The target is the integrase catalytic domain of the feline foamy virus Pro-Pol polyprotein.

Target sequence: HPTKPFDKFYMDYIGPLPPSEGYVHVLVVVDAATGFTWLYPTKAQTSKATIKVLNHLTGLAIPKVLHSDQGSAFTSEEFAQWAKERNIQLEFSTPYHPQSSGKVERKNSEIKKLLTKLLVGRPLKWYNLISSVQLALNNTHVVSTKYTPHQLMFGID

Starting minibinder: MTLKEYLEFEAEHTDDGAYGNLEYNKEALKDLKEYKKETKDKKLKKIIEKLIKAAKKIIKVME

Folding the sequences together gives this model.
Amino acid sequence: HPTKPFDKFYMDYIGPLPPSEGYVHVLVVVDAATGFTWLYPTKAQTSKATIKVLNHLTGLAIPKVLHSDQGSAFTSEEFAQWAKERNIQLEFSTPYHPQSSGKVERKNSEIKKLLTKLLVGRPLKWYNLISSVQLALNNTHVVSTKYTPHQLMFGID
Amino acid sequence: MTLKEYLEFEAEHTDDGAYGNLEYNKEALKDLKEYKKETKDKKLKKIIEKLIKAAKKIIKVME
Repeated sequence: HPTKPFDKFYMDYIGPLPPSEGYVHVLVVVDAATGFTWLYPTKAQTSKATIKVLNHLTGLAIPKVLHSDQGSAFTSEEFAQWAKERNIQLEFSTPYHPQSSGKVERKNSEIKKLLTKLLVGRPLKWYNLISSVQLALNNTHVVSTKYTPHQLMFGID
Repeated sequence: MTLKEYLEFEAEHTDDGAYGNLEYNKEALKDLKEYKKETKDKKLKKIIEKLIKAAKKIIKVME
């Protein structure tokens, strides 16, 4: 089935990272249709931290489906209730994903590798970099498309 | 939605984060320029150059 922008988000945590202003994790959220990526630093990898981020992000759009791994932040009763109240379907990956959904998981892995490589060589204040990293990710053409994720989300500007 | 409007939306969430915060993004740009000079890894240098371009655009939009 074709996916429209904002219908389905993939999410995953990166961390722990070197502390930056008390933040040690990043919640990565990817729109399945456009590849647009949001990066949100968090102090903990918990359902409460995740809900706080998603309450903010859903100010832009409420997805029909949230896809994640089976991490405790995403499988708690608190998180399930939050999603139910908003008519969001929770979808969970299994340990083996041999097919096309692996493309988004591979993108998440590439983001993790990029941040790790960037920070290992020199301990940057990475919380200052988040908007730059996000903008750079969203302005990189996917090999198979004419448009960047940013252009797909906000137009060609 | 313009980039400026988007960055302002994100700044509402990250009170002490870098989204839309002009001083934090200027500090990030300075750090990235220094890191570019230090690194000899060509692939990492290209990544840093992309981040420098992004930081400059954010600063220009938010000024």

All structures and binding effects here are presumably sensible estimates from structure prediction; none has been measured.

## Mutant 1: Y24R

Binder Y24, in helix 2, rests against target Y127 and N128. With Y24R, predicted binding stays put, and the starting design is kept. Arginine retains both contacts, adding a hydrogen bond to N128 and a salt bridge to target E21. The cost of taking these polar groups out of water may offset the gain.

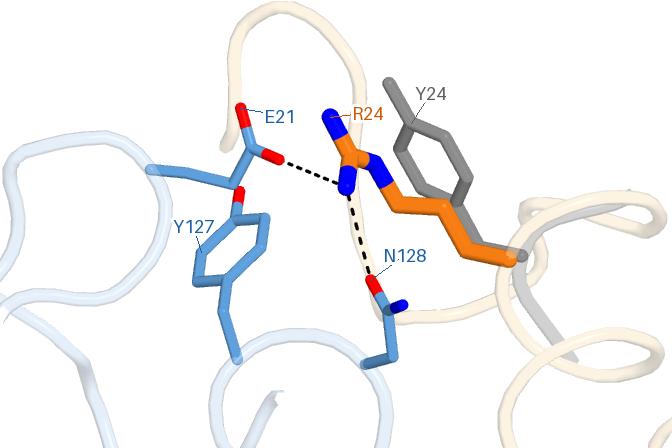
Y24R beside target E21, Y127 and N128, with the old side chain gray, the new one orange and the target blue. Dashes in these pictures mark polar contacts in a single prediction; the text goes by what most predictions agree on, which may be fewer bonds.

## Mutant 2: A18I, K43E, A54T

Binder A18 touches target N128, while in helix 3, K43 grazes target K117 and A54 meets target S132 and L135. Predicted affinity after these mutations stands below that of the best design so far. I18 reaches target Y127 and I130, E43 pairs with K117, and T54 keeps alanine's partners. Binder K57 loses L135, but no single cause is evident.

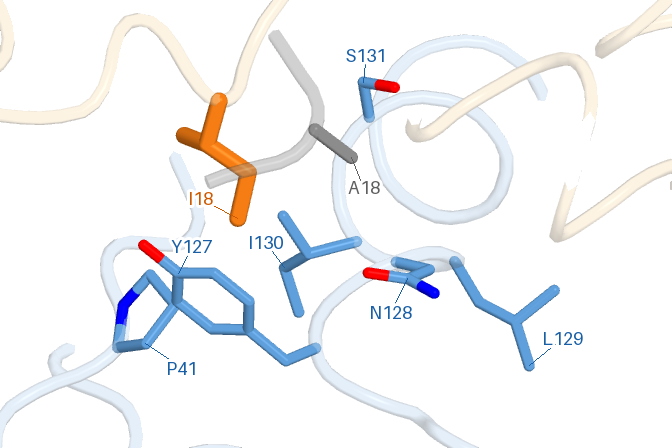
A18I near target Y127, N128 and I130.

## Mutant 3: H13F, N21M, E63Q

Binder H13, in helix 1, lies against target Y40, K52, V53 and H56; binder N21 and E63 have no lasting contacts. With these mutations, the binder is expected to bind more strongly, and all three are carried forward. F13 keeps histidine's partners, M21 brushes target S131, and Q63 stays free. A less polar ring may suit Y40 and V53, though its contribution is not isolated.

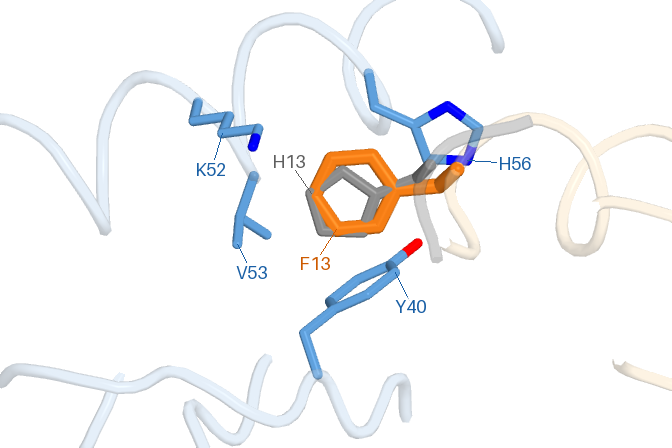
H13F among target Y40, K52, V53 and H56.

## Mutant 4: F9R

Binder F9, in helix 1, covers target H56, G59 and L60. F9R matches the best design so far in predicted binding and is not kept. Arginine loses G59 but hydrogen-bonds to the side chain and backbone of H56, suggesting that the ring is replaceable.

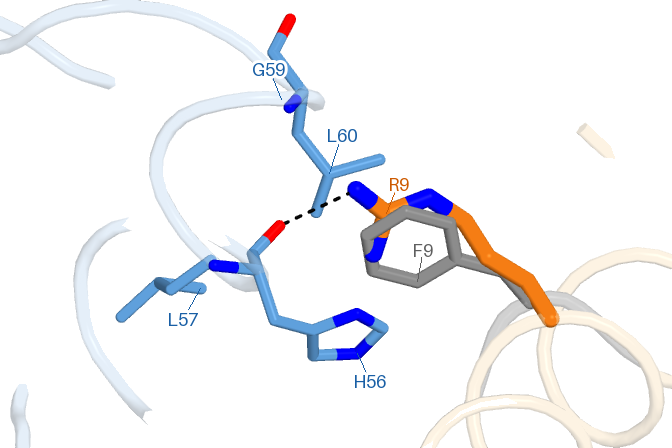
F9R beside target H56, G59 and L60.

## Mutant 5: I47V

Binder I47, in helix 3, contacts target L114 and L118. Predicted affinity for I47V stays the same, so isoleucine remains. Valine, one carbon shorter, reaches only L114. Binder L51 also covers L118, perhaps making the lost contact redundant.

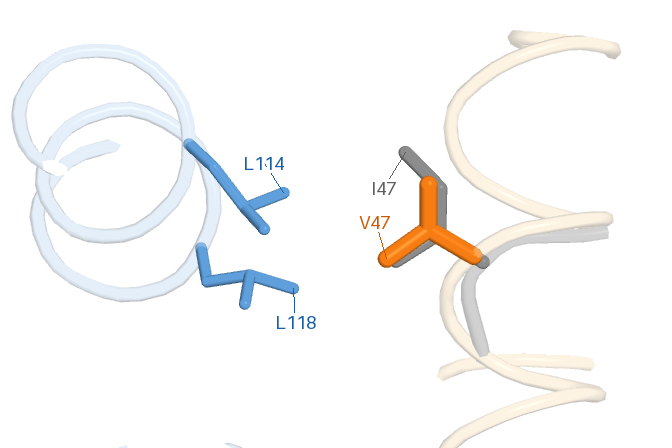
I47V with target L114 and L118.

## Mutant 6: Y35N

Binder Y35, in helix 2, leans on target R122 and L124. Here Y35N keeps modelled binding steady and is set aside. Asparagine touches only L124, so the ring's contact with this target loop seems to add little.

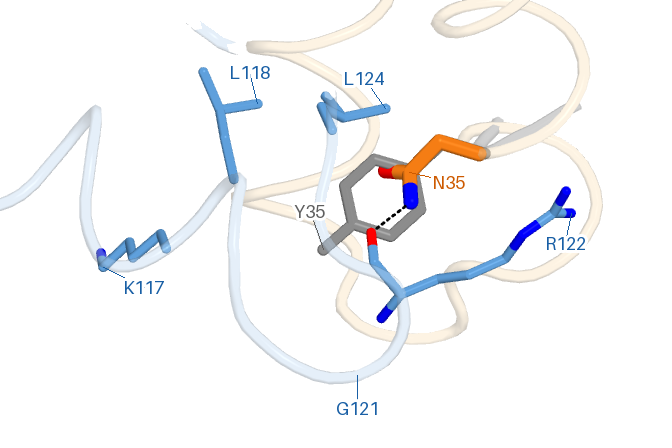
Y35N near target R122 and L124.

## Mutant 7: E27V

Binder E27, in helix 2, forms a salt bridge with target K125 and a hydrogen bond with target N128. On mutation to valine, predicted binding holds level, and glutamate stays. V27 makes neither bond and only skims N128. Water probably competes well for these polar partners.

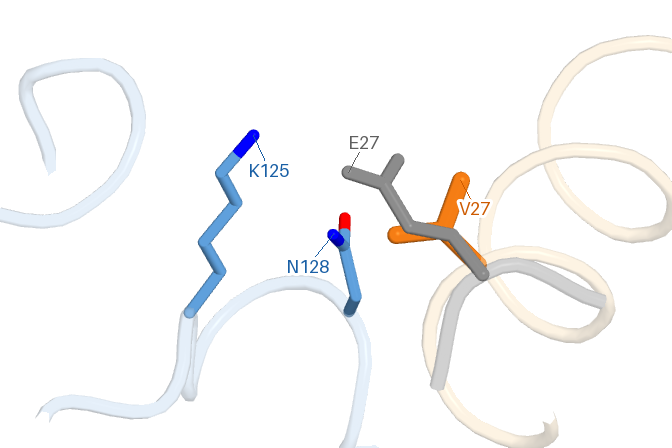
E27V beside target K125 and N128.

## Mutant 8: F9Y, F13S, A54L

Binder F9 and F13 share target H56, F13 also meets target Y40, K52 and V53, and binder A54 touches target S132 and L135. Computed affinity after these mutations stands far below that of the best design so far. Y9 keeps its neighbors, S13 retains only H56, and L54 trades S132 for target A136. Binder Y6 and E10 lose contacts with target W38 and Y40, respectively. Looser helix 1 packing or crowding at position 54 could be responsible.

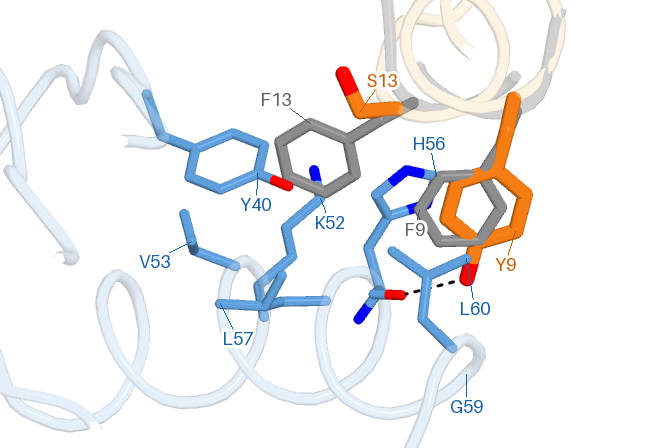
F9Y and F13S near target Y40, V53, H56 and L60.

## Mutant 9: Y24R

Binder Y24 still touches target Y127 and N128, now alongside the mutations from mutant 3. Given Y24R, this binder is predicted to bind more strongly, and it becomes the best design so far. Arginine keeps both partners, without the salt bridge seen in mutant 1, and binder Y35 gains a hydrogen bond to the backbone of target L118. The contacts hardly explain the gain, but a mutation's effect evidently can depend on its background.

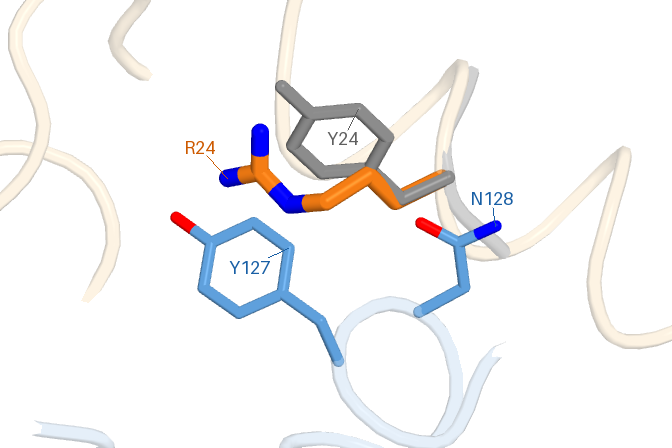
Y24R against target Y127 and N128.

## Mutant 10: F13E

Binder F13 spans target Y40, K52, V53 and H56. In predicted binding, F13E ties with the best design so far, and phenylalanine stays. Glutamate holds only Y40 and H56, while binder E10 gains a hydrogen bond to target W38. A ring therefore seems optional here; nearby K52 may make the negative charge acceptable.

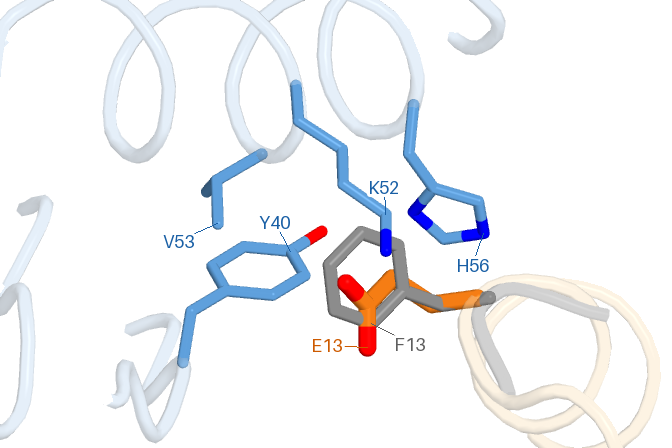
F13E among target Y40, K52, V53 and H56.

## Mutant 11: F13P, Y35L, I48V

Binder F13 sits on the target's Y40 patch, Y35 contacts target L118, R122 and L124, and I48 grazes L118. Predicted affinity for this mutant goes down. P13 keeps only target H56, L35 only R122, and V48 nothing. Proline lacks a backbone NH and may distort helix 1, although the other mutations could contribute.

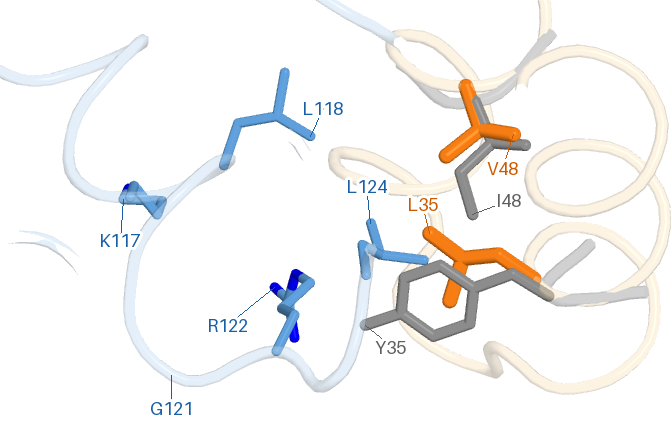
Y35L and I48V near target L118, R122 and L124.

## Mutant 12: L3I, Y35L, L51K

Binder L3 touches target L135, Y35 lies across target L118, R122 and L124, and L51 nestles against L118 and target V133. Here the mutations lower predicted binding. I3 moves to target H150 and D157, L35 just reaches L118, and K51 adds target L114 and A136. A charge among these hydrophobic residues, with no acidic partner, is a plausible cost.

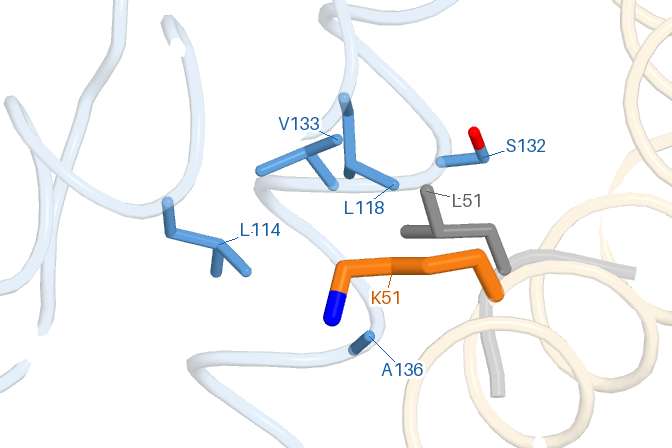
L51K among target L114, L118, V133 and A136.

## Mutant 13: F9T

Binder F9 contacts target H56, L57, G59 and L60. For F9T, expected binding is essentially unchanged, and the mutation is dropped. Threonine only brushes H56, while binder E10 gains a hydrogen bond to it. As with arginine, the ring's packing appears dispensable.

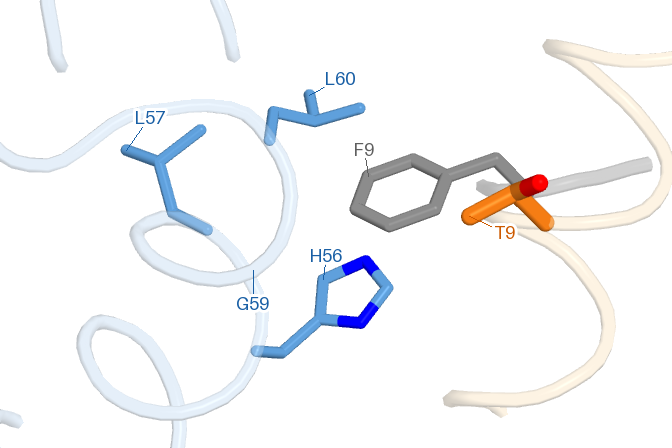
F9T near target H56, L57, G59 and L60.

## Mutant 14: E10W, F13Y, Y35G

Binder E10 hydrogen-bonds to target Y40, F13 packs against that same residue, and Y35 touches target L118, R122 and L124. Predicted affinity after these mutations stands level with that of the best design so far, which is retained. W10 meets target Y40, I130 and S131, and W10 and Y13 hydrogen-bond to the target backbone at L39 and P41, respectively. G35 touches nothing, and neighboring binder residues release R122. Gains in helix 1 may balance losses in helix 2.

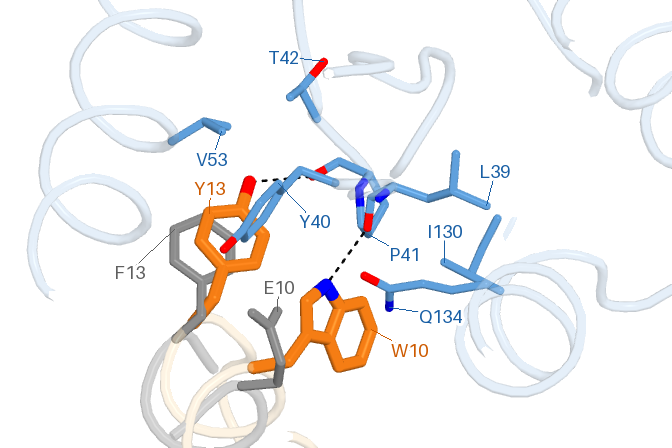
E10W and F13Y near target L39, Y40, P41 and I130.

## Mutant 15: L32P, E34D, K57I

Binder L32 contacts target L129, E34 pairs with target R122, and K57 rests on target L135. So mutated, the binder is expected to bind less strongly. P32 loses L129, the shorter D34 loses the salt bridge, and I57 keeps L135. Proline is the likeliest cause, since it both removes hydrophobic packing and could kink helix 2.

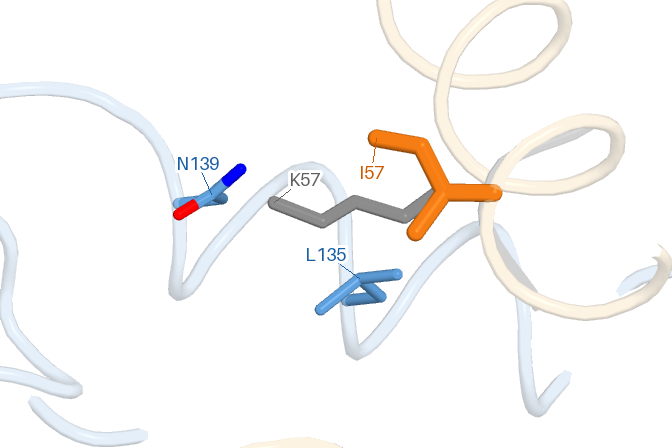
K57I beside target L135 and N139.

## Mutant 16: E23D, R24Y, D31S

Binder E23 has no stable partner, R24 touches target Y127 and N128, and the backbone of D31 hydrogen-bonds to target R122. This mutant underperforms the best design so far in predicted binding. D23 stays free, Y24 keeps both partners, and S31 merely skims target L124. Undoing Y24R probably contributes, and aspartate and serine are also poor helix formers.

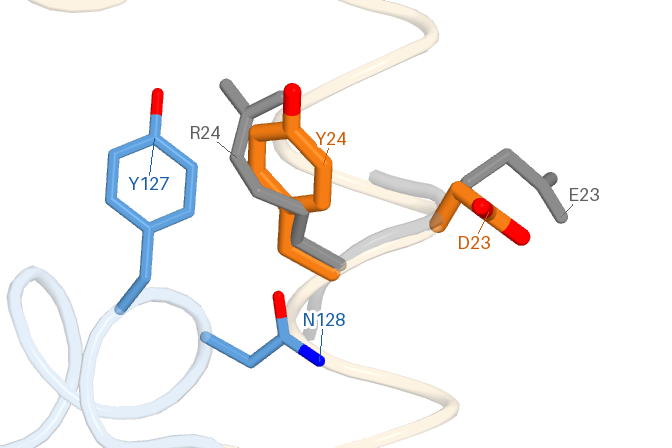
R24Y and E23D near target Y127 and N128.

## Mutant 17: R24L, E27L, A55L

Binder R24 and E27 both contact target N128, and A55 grazes target S132. Predicted affinity for this mutant falls. L24 makes only glancing contacts, L27 makes none, and L55 presses on S132. The binder shifts, and its Y6 loses hydrogen bonds to target W38 and Q134. Losing R24 or adding bulk at position 55 may be responsible, since removing E27 alone was tolerated.

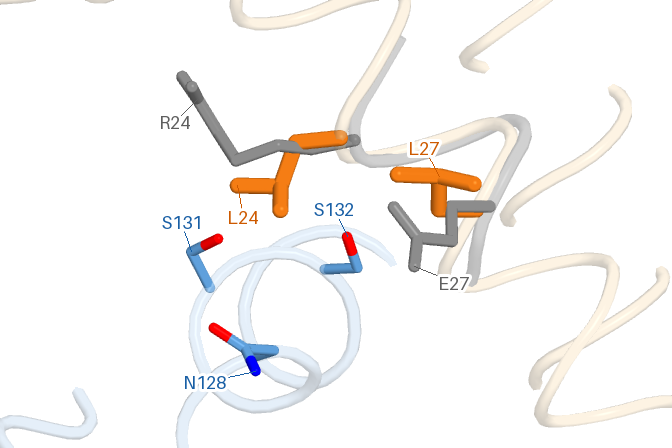
R24L and E27L near target N128, S131 and S132, with the old binder overlaid on the new pose.

## The final design

The best design overall is mutant 9, carrying H13F, N21M, Y24R and E63Q. It is predicted to bind far better than the start, with a confidently modelled interface.

Final sequence: MTLKEYLEFEAEFTDDGAYGMLERNKEALKDLKEYKKETKDKKLKKIIEKLIKAAKKIIKVMQ

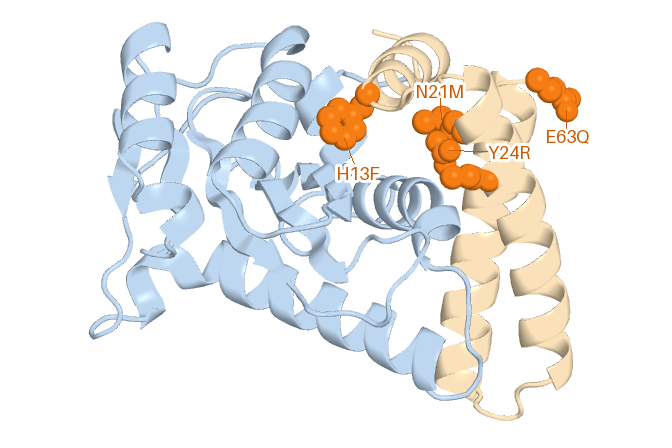
The final complex, with the target pale blue, the binder pale orange and the changed side chains as orange spheres.

## What this target wants

The predictions favor keeping hydrophobic binder residues at 32, 47 and 51, facing target L129, L114, L118 and V133, and small alanines at 54 and 55, near target S132. Apart from the tolerated I47V, this evidence comes from combined mutations. Binder Y6 hydrogen-bonds to target W38 and Q134 but was never varied.

Arginine at binder position 24, against target Y127 and N128, gives the only isolated predicted gain, and only after mutant 3. Phenylalanine at 13 fits the target's Y40 and H56 patch, though glutamate does about as well. Positions 9, 27 and 35 each accept a smaller side chain.

The predictions argue against proline within the helices, lysine at 51 and extra bulk at 54 or 55, although each was tested only alongside other changes. An added salt bridge does not by itself promise better predicted binding.